Client: My target is pyridoxamine 5'-phosphate oxidase from Flavobacteriaceae: MMYRSDDHNPIEHFQKWFFEVDKSYPEDETNAMILSTKGLDGFPKSRVVLLKKFTWEGFLFFTNYNSEKGKAIANDSKVSLLFNWVNSKRQILILGRAEKLSENISEGYFESRPEGSKLSAWVSNQSEVIVSRNVLEERLKKYRIQFRNKEITKPDYWGGYIVKPHYLEFMKQDLIADVTSIVNYKITLDHSWEKEEWFRKDVEFSGYKK

The starting design is a 72-residue minibinder: MKEILERLKKLLREEFKEKNLDYKEYEFSDRDEIHNFMKEVSKNGGKYIAEVAILNDKGKKYFVVAVRKREK

How does it sit on the target?

Consultant: All the structures and binding effects here come from computation rather than measurement. The binder's second strand pairs with a target strand, V52 and I54 making backbone hydrogen bonds to target F54 and K52. Its first helix lies along target G108, Y109, S112 and P114, while its second helix and third strand cover the target helix bearing F18, F19, D22 and K23. Each trial alters the best design so far, the parent sequence.

Client: Would the F63Y variant be a stronger or a weaker candidate for binding?

Consultant: Much stronger, by prediction. On the third strand, F63 rests against target F18 and F19. Tyrosine keeps the F19 contact and adds a hydrogen bond to target D22, although binder I54 loses its packing with target K52, and binder K61 its bond to T30. A ring tipped with a hydroxyl probably suits this boundary between aromatic and acidic surface. F63Y enters the parent sequence.

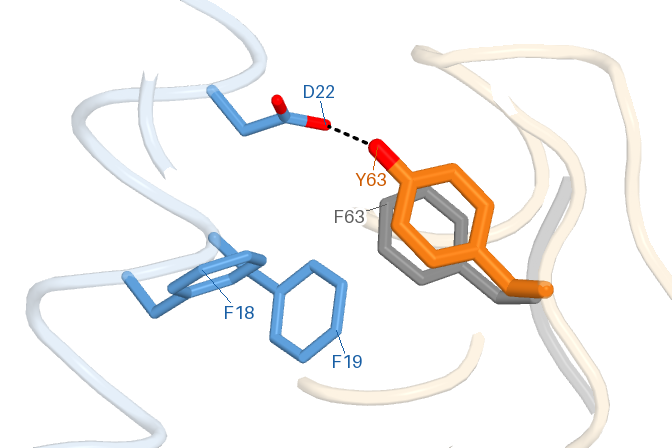
F63Y near target F18, F19 and D22, with the old side chain gray, the new one orange and target residues blue. In every panel, a dashed line is a polar contact in that particular model; the text goes by what most predictions agree on, which may be fewer bonds.

Client: Predict the outcome of L12M/H35I on complex formation.

Consultant: It is predicted to be strongly disfavoured. In the parent sequence, first-helix L12 only grazes target K53, while second-helix H35 lies against target F19 and K23. The variant has no reliable pose. Branched isoleucine may fit poorly where a flat ring sat, but neither swap can be blamed alone.

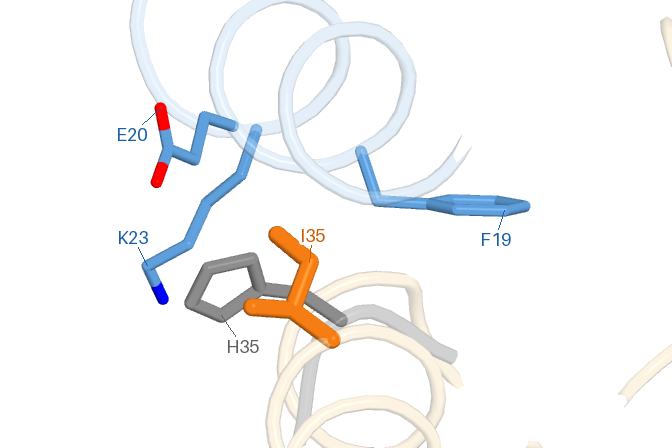
H35I, overlaid on the parent sequence's pose, with target F19, E20 and K23.

Client: Label E51W as gain, loss or neutral for binding.

Consultant: A large predicted loss. On the second strand, E51 forms a salt bridge with target K53 and touches T55. Tryptophan contacts target T55 and W56 instead. Target E57 also ends up near binder E15, a like charge, and bridges to binder K19. A bulky, uncharged ring seems a poor match beside the target's lysine.

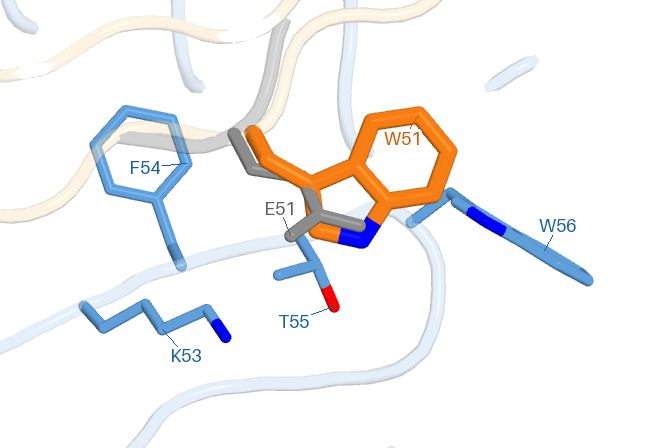
E51W with target K53, F54, T55 and W56.

Client: Should I expect R31P to leave binding intact, or change it?

Consultant: Expect it to stay about intact. Second-helix R31 makes a salt bridge with target D22. Proline gives that up and touches target K23, while binder H35 and Y63 pick up target E20 and F18, respectively. The bridge appears dispensable, or compensated. The parent sequence stays as it is.

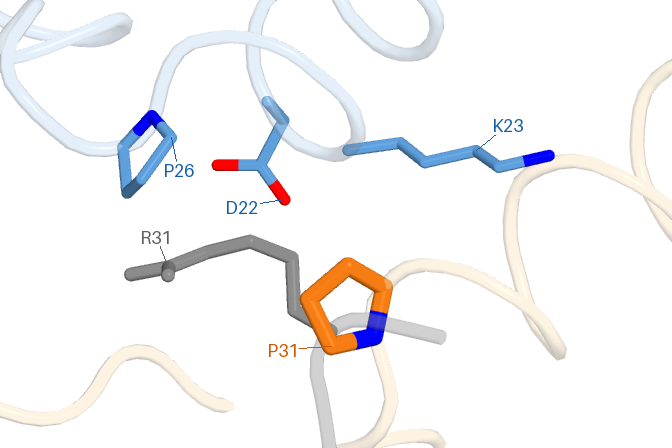
R31P with target D22, K23 and P26.

Client: E15I/M38L: good idea or bad idea for binding?

Consultant: Bad idea; predicted binding drops sharply. First-helix E15 pairs with the charge of target K53, and second-helix M38 nestles against target Q15 and F19. Isoleucine cannot form that salt bridge, and leucine is more branched and less flexible than methionine. Either could matter, and no trustworthy pose shows what the new residues do.

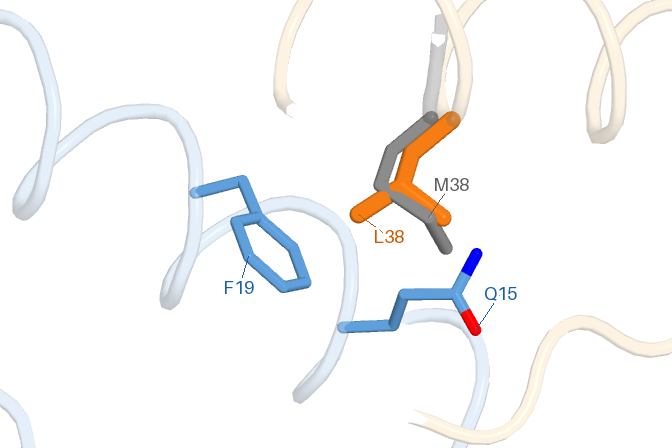
M38L, overlaid on the parent sequence's pose, with target Q15 and F19.

Client: Would I4L/N56P be a stronger or a weaker candidate?

Consultant: Far weaker, the prediction suggests, with no dependable placement. First-helix I4 normally touches target P114, and second-strand N56 hydrogen-bonds to target N31. Proline removes both the side-chain amide and the backbone NH, so it may disturb the pairing strand, though this trial does not separate the swaps.

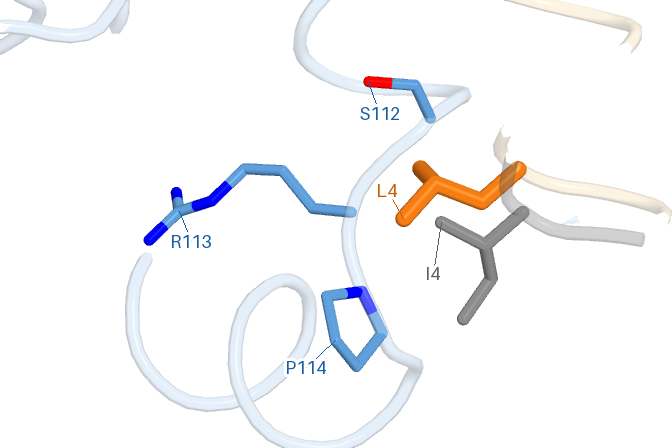
I4L with target S112, R113 and P114.

Client: What does L8N/E51L do to complex formation?

Consultant: Complex formation is predicted to be heavily disfavoured. First-helix L8 sits against target Y109 and S112, and E51 supplies a bridge to target K53. The swaps put a polar group at a hydrophobic contact and a hydrophobic group beside a charge. Both are plausible mismatches, but the variant's pose is too uncertain to confirm either.

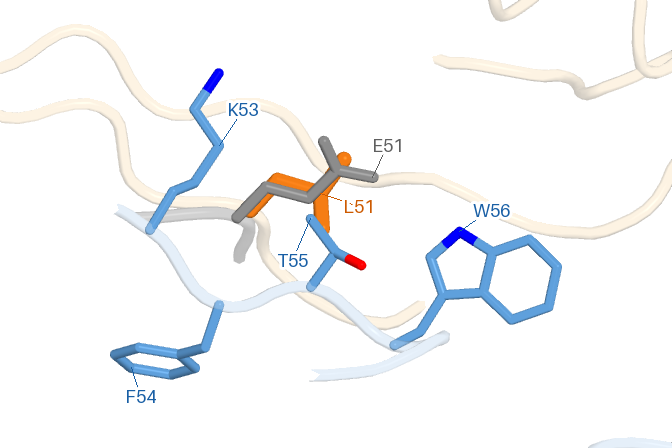
E51L with target K53, F54, T55 and W56.

Client: Is R31N a gain, a loss or neutral?

Consultant: Neutral, as modelled. Asparagine stays against target D22, trading the salt bridge for a hydrogen bond to its backbone. Binder H35 and Y63 again reach target E20 and F18. Taken with the proline result, this suggests a tolerant position that needs no positive charge. The parent sequence keeps R31.

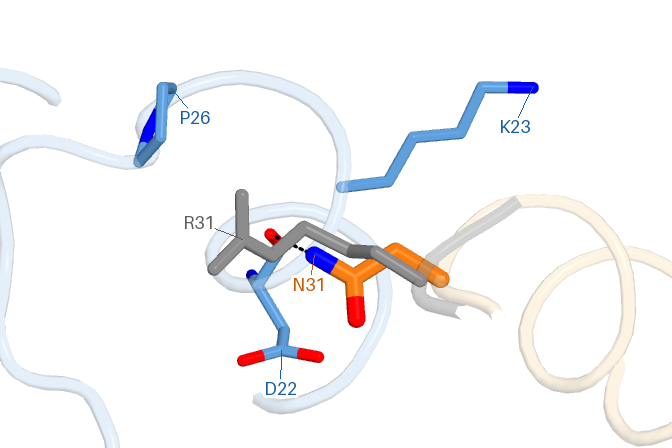
R31N with target D22, K23 and P26.

Client: Should I expect M38H to leave binding intact?

Consultant: Expect a change, much for the worse. Methionine's contacts with target Q15 and F19 give way to a complex that cannot be placed with confidence. As a lone swap, this shows that binder position 38 is sensitive. Presumably a rigid, polar histidine cannot mould itself against the phenylalanine as methionine does.

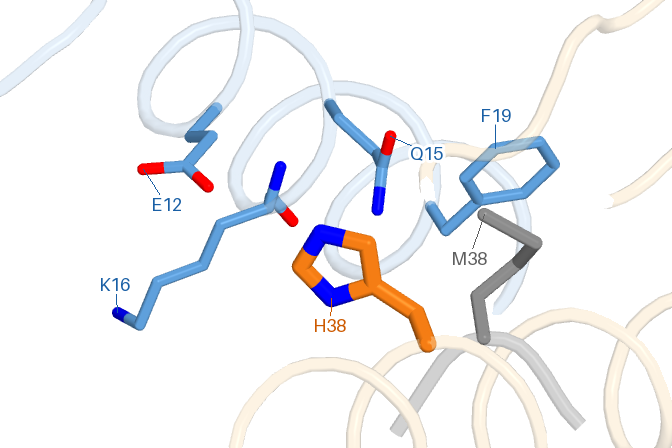
M38H, overlaid on the parent sequence's pose, with target E12, Q15, K16 and F19.

Client: R7K: good idea or bad idea?

Consultant: Good idea; predicted affinity rises. First-helix R7 hydrogen-bonds to the backbone of target E111, touches S112 and lies near the like charge of K118. Lysine loses the hydrogen bond and keeps the rest, so the contacts do not explain the improvement. R7K is carried forward.

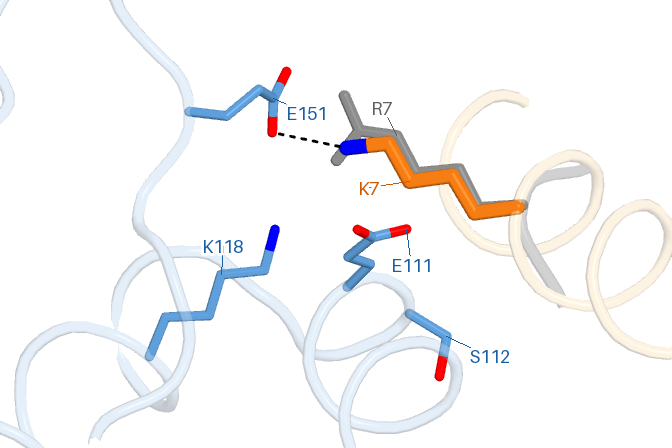
R7K with target E111, S112, K118 and E151.

Client: Would Y48R/R70L make a stronger or a weaker candidate?

Consultant: Much weaker, by prediction. Second-strand Y48 scarcely reaches target E12, whereas R70, in a binder loop, forms a salt bridge with it and leans on target W56. No credible pose emerges for the variant. Losing that bridge is a possible cause, but the arginine at binder position 48 may contribute too.

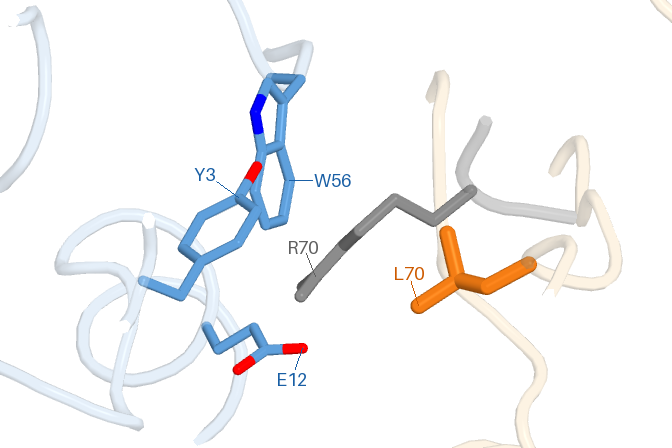
R70L, overlaid on the parent sequence's pose, with target Y3, E12 and W56.

Client: Predict the effect of L11V/E51D on complex formation.

Consultant: It is predicted to be favoured. First-helix V11 keeps leucine's contacts with target G108 and Y109. D51 still touches target K53 and T55, without the salt bridge. Meanwhile binder L12 settles against target K53, and binder E15 contacts target I105 and hydrogen-bonds to Y109. The shorter side chains may let the first helix sit closer, though neither earns the credit alone. Both join the parent sequence.

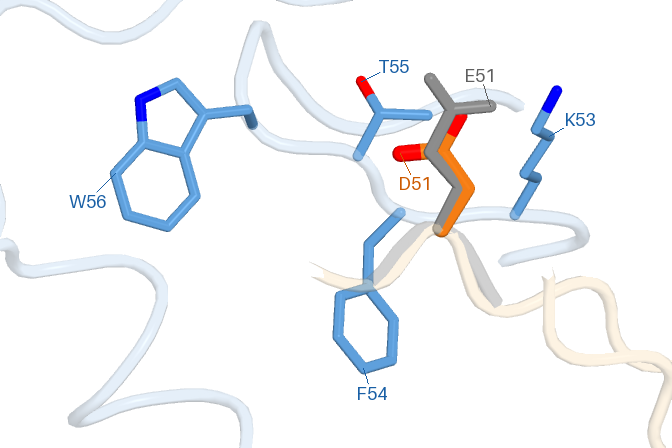
E51D with target K53, F54, T55 and W56.

Client: How would you label I4L/H35Y: gain, loss or neutral?

Consultant: A predicted gain. L4 touches target R113 as well as P114. Y35 replaces histidine's hydrogen bond to the target F19 backbone with packing against that residue, and keeps E20 and K23. Elsewhere, binder V11 reaches target I105, and binder I54 and N56 gain contacts with target K52, while binder K61 loses a bond to target N31. Broader packing may explain the gain, and both swaps are kept. Since I4L is acceptable here, N56P looks the likelier culprit in I4L/N56P.

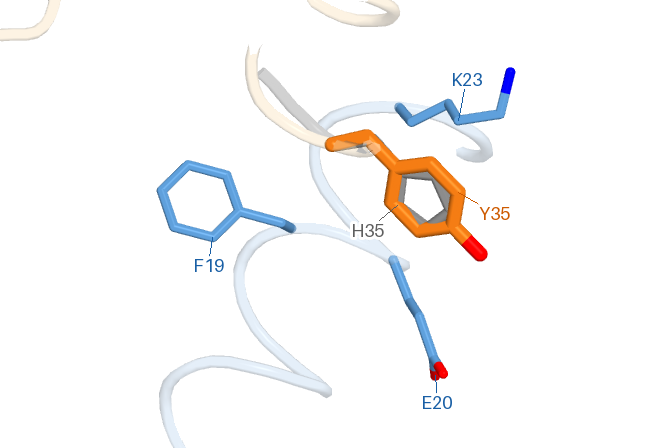
H35Y with target F19, E20 and K23.

Client: Should Y48N leave binding intact, or change it?

Consultant: It is expected to leave it about intact. Tyrosine only brushes target E12, and asparagine only brushes E12 and W56, while binder L4 gains a contact with target S112. This position seems too peripheral for the ring to matter. The parent sequence retains Y48.

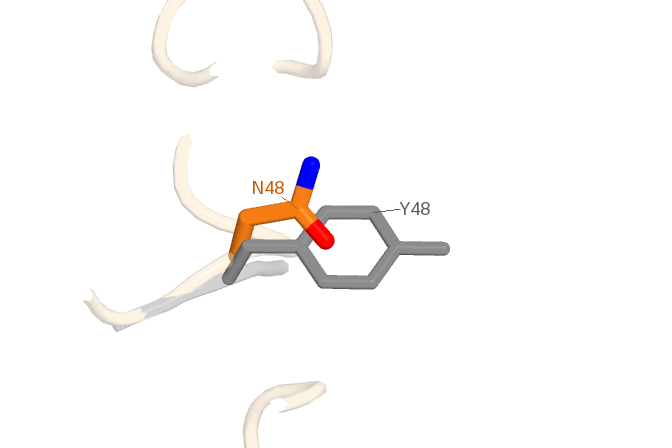
Y48N, with no target residue close enough to be drawn.

Client: And I34T: good idea or bad idea?

Consultant: Bad idea; modelled binding drops. On the second helix, both isoleucine and threonine touch target F19, but threonine offers less hydrophobic surface, which probably suits the ring less well. Farther off, binder V11 loses target I105 and Y109, and binder E15 loses its hydrogen bond to Y109. I34 stays.

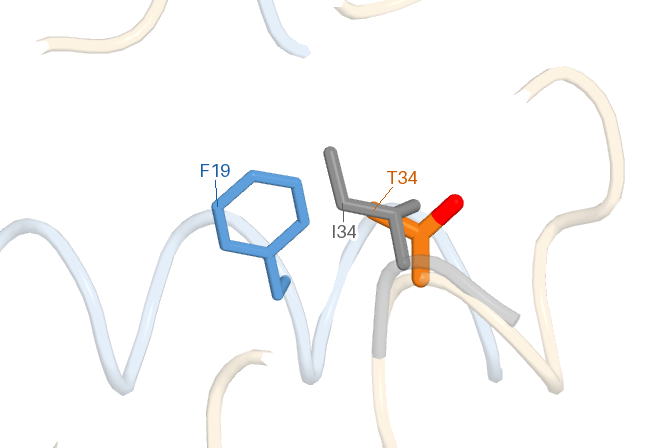
I34T with target F19.

Client: Which design ranks best overall?

Consultant: The one carrying I4L/R7K/L11V/H35Y/E51D/F63Y. It is predicted to bind far better than the start, with a confidently modelled interface. Its sequence is: MKELLEKLKKVLREEFKEKNLDYKEYEFSDRDEIYNFMKEVSKNGGKYIADVAILNDKGKKYYVVAVRKREK

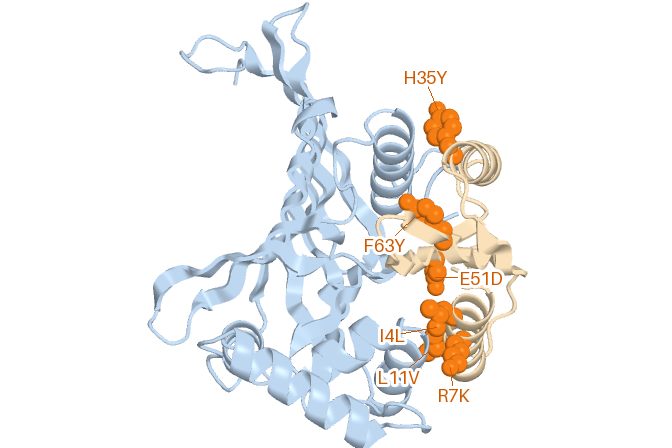
The whole final complex, with the target pale blue, the binder pale orange and side chains that differ from the start as orange spheres.

Client: What does this target want from a binder?

Consultant: The predictions favour a paired strand with close packing on either side. Binder V52 and I54 hold the backbone pairing, with N56 hydrogen-bonding to target N31 and K52. Around target F19, they favour hydrophobic I34, flexible M38 and tyrosines at binder positions 35 and 63, the latter also bonding to target D22.

On the binder's first helix, they favour aliphatic side chains at 4, 8 and 11, facing the target stretch from I105 to P114, and lysine over arginine at 7. Near target K53, the best design has acidic E15 and a short, acidic D51. The preferences at binder positions 4, 8, 11, 15, 35 and 56, and for D51, rest on paired swaps and are less certain.

Binder positions 31 and 48 tolerate the single swaps tried. The predictions argue against polar replacements at 34 or 38, a bulky ring at 51 and, more tentatively, proline in the pairing strand.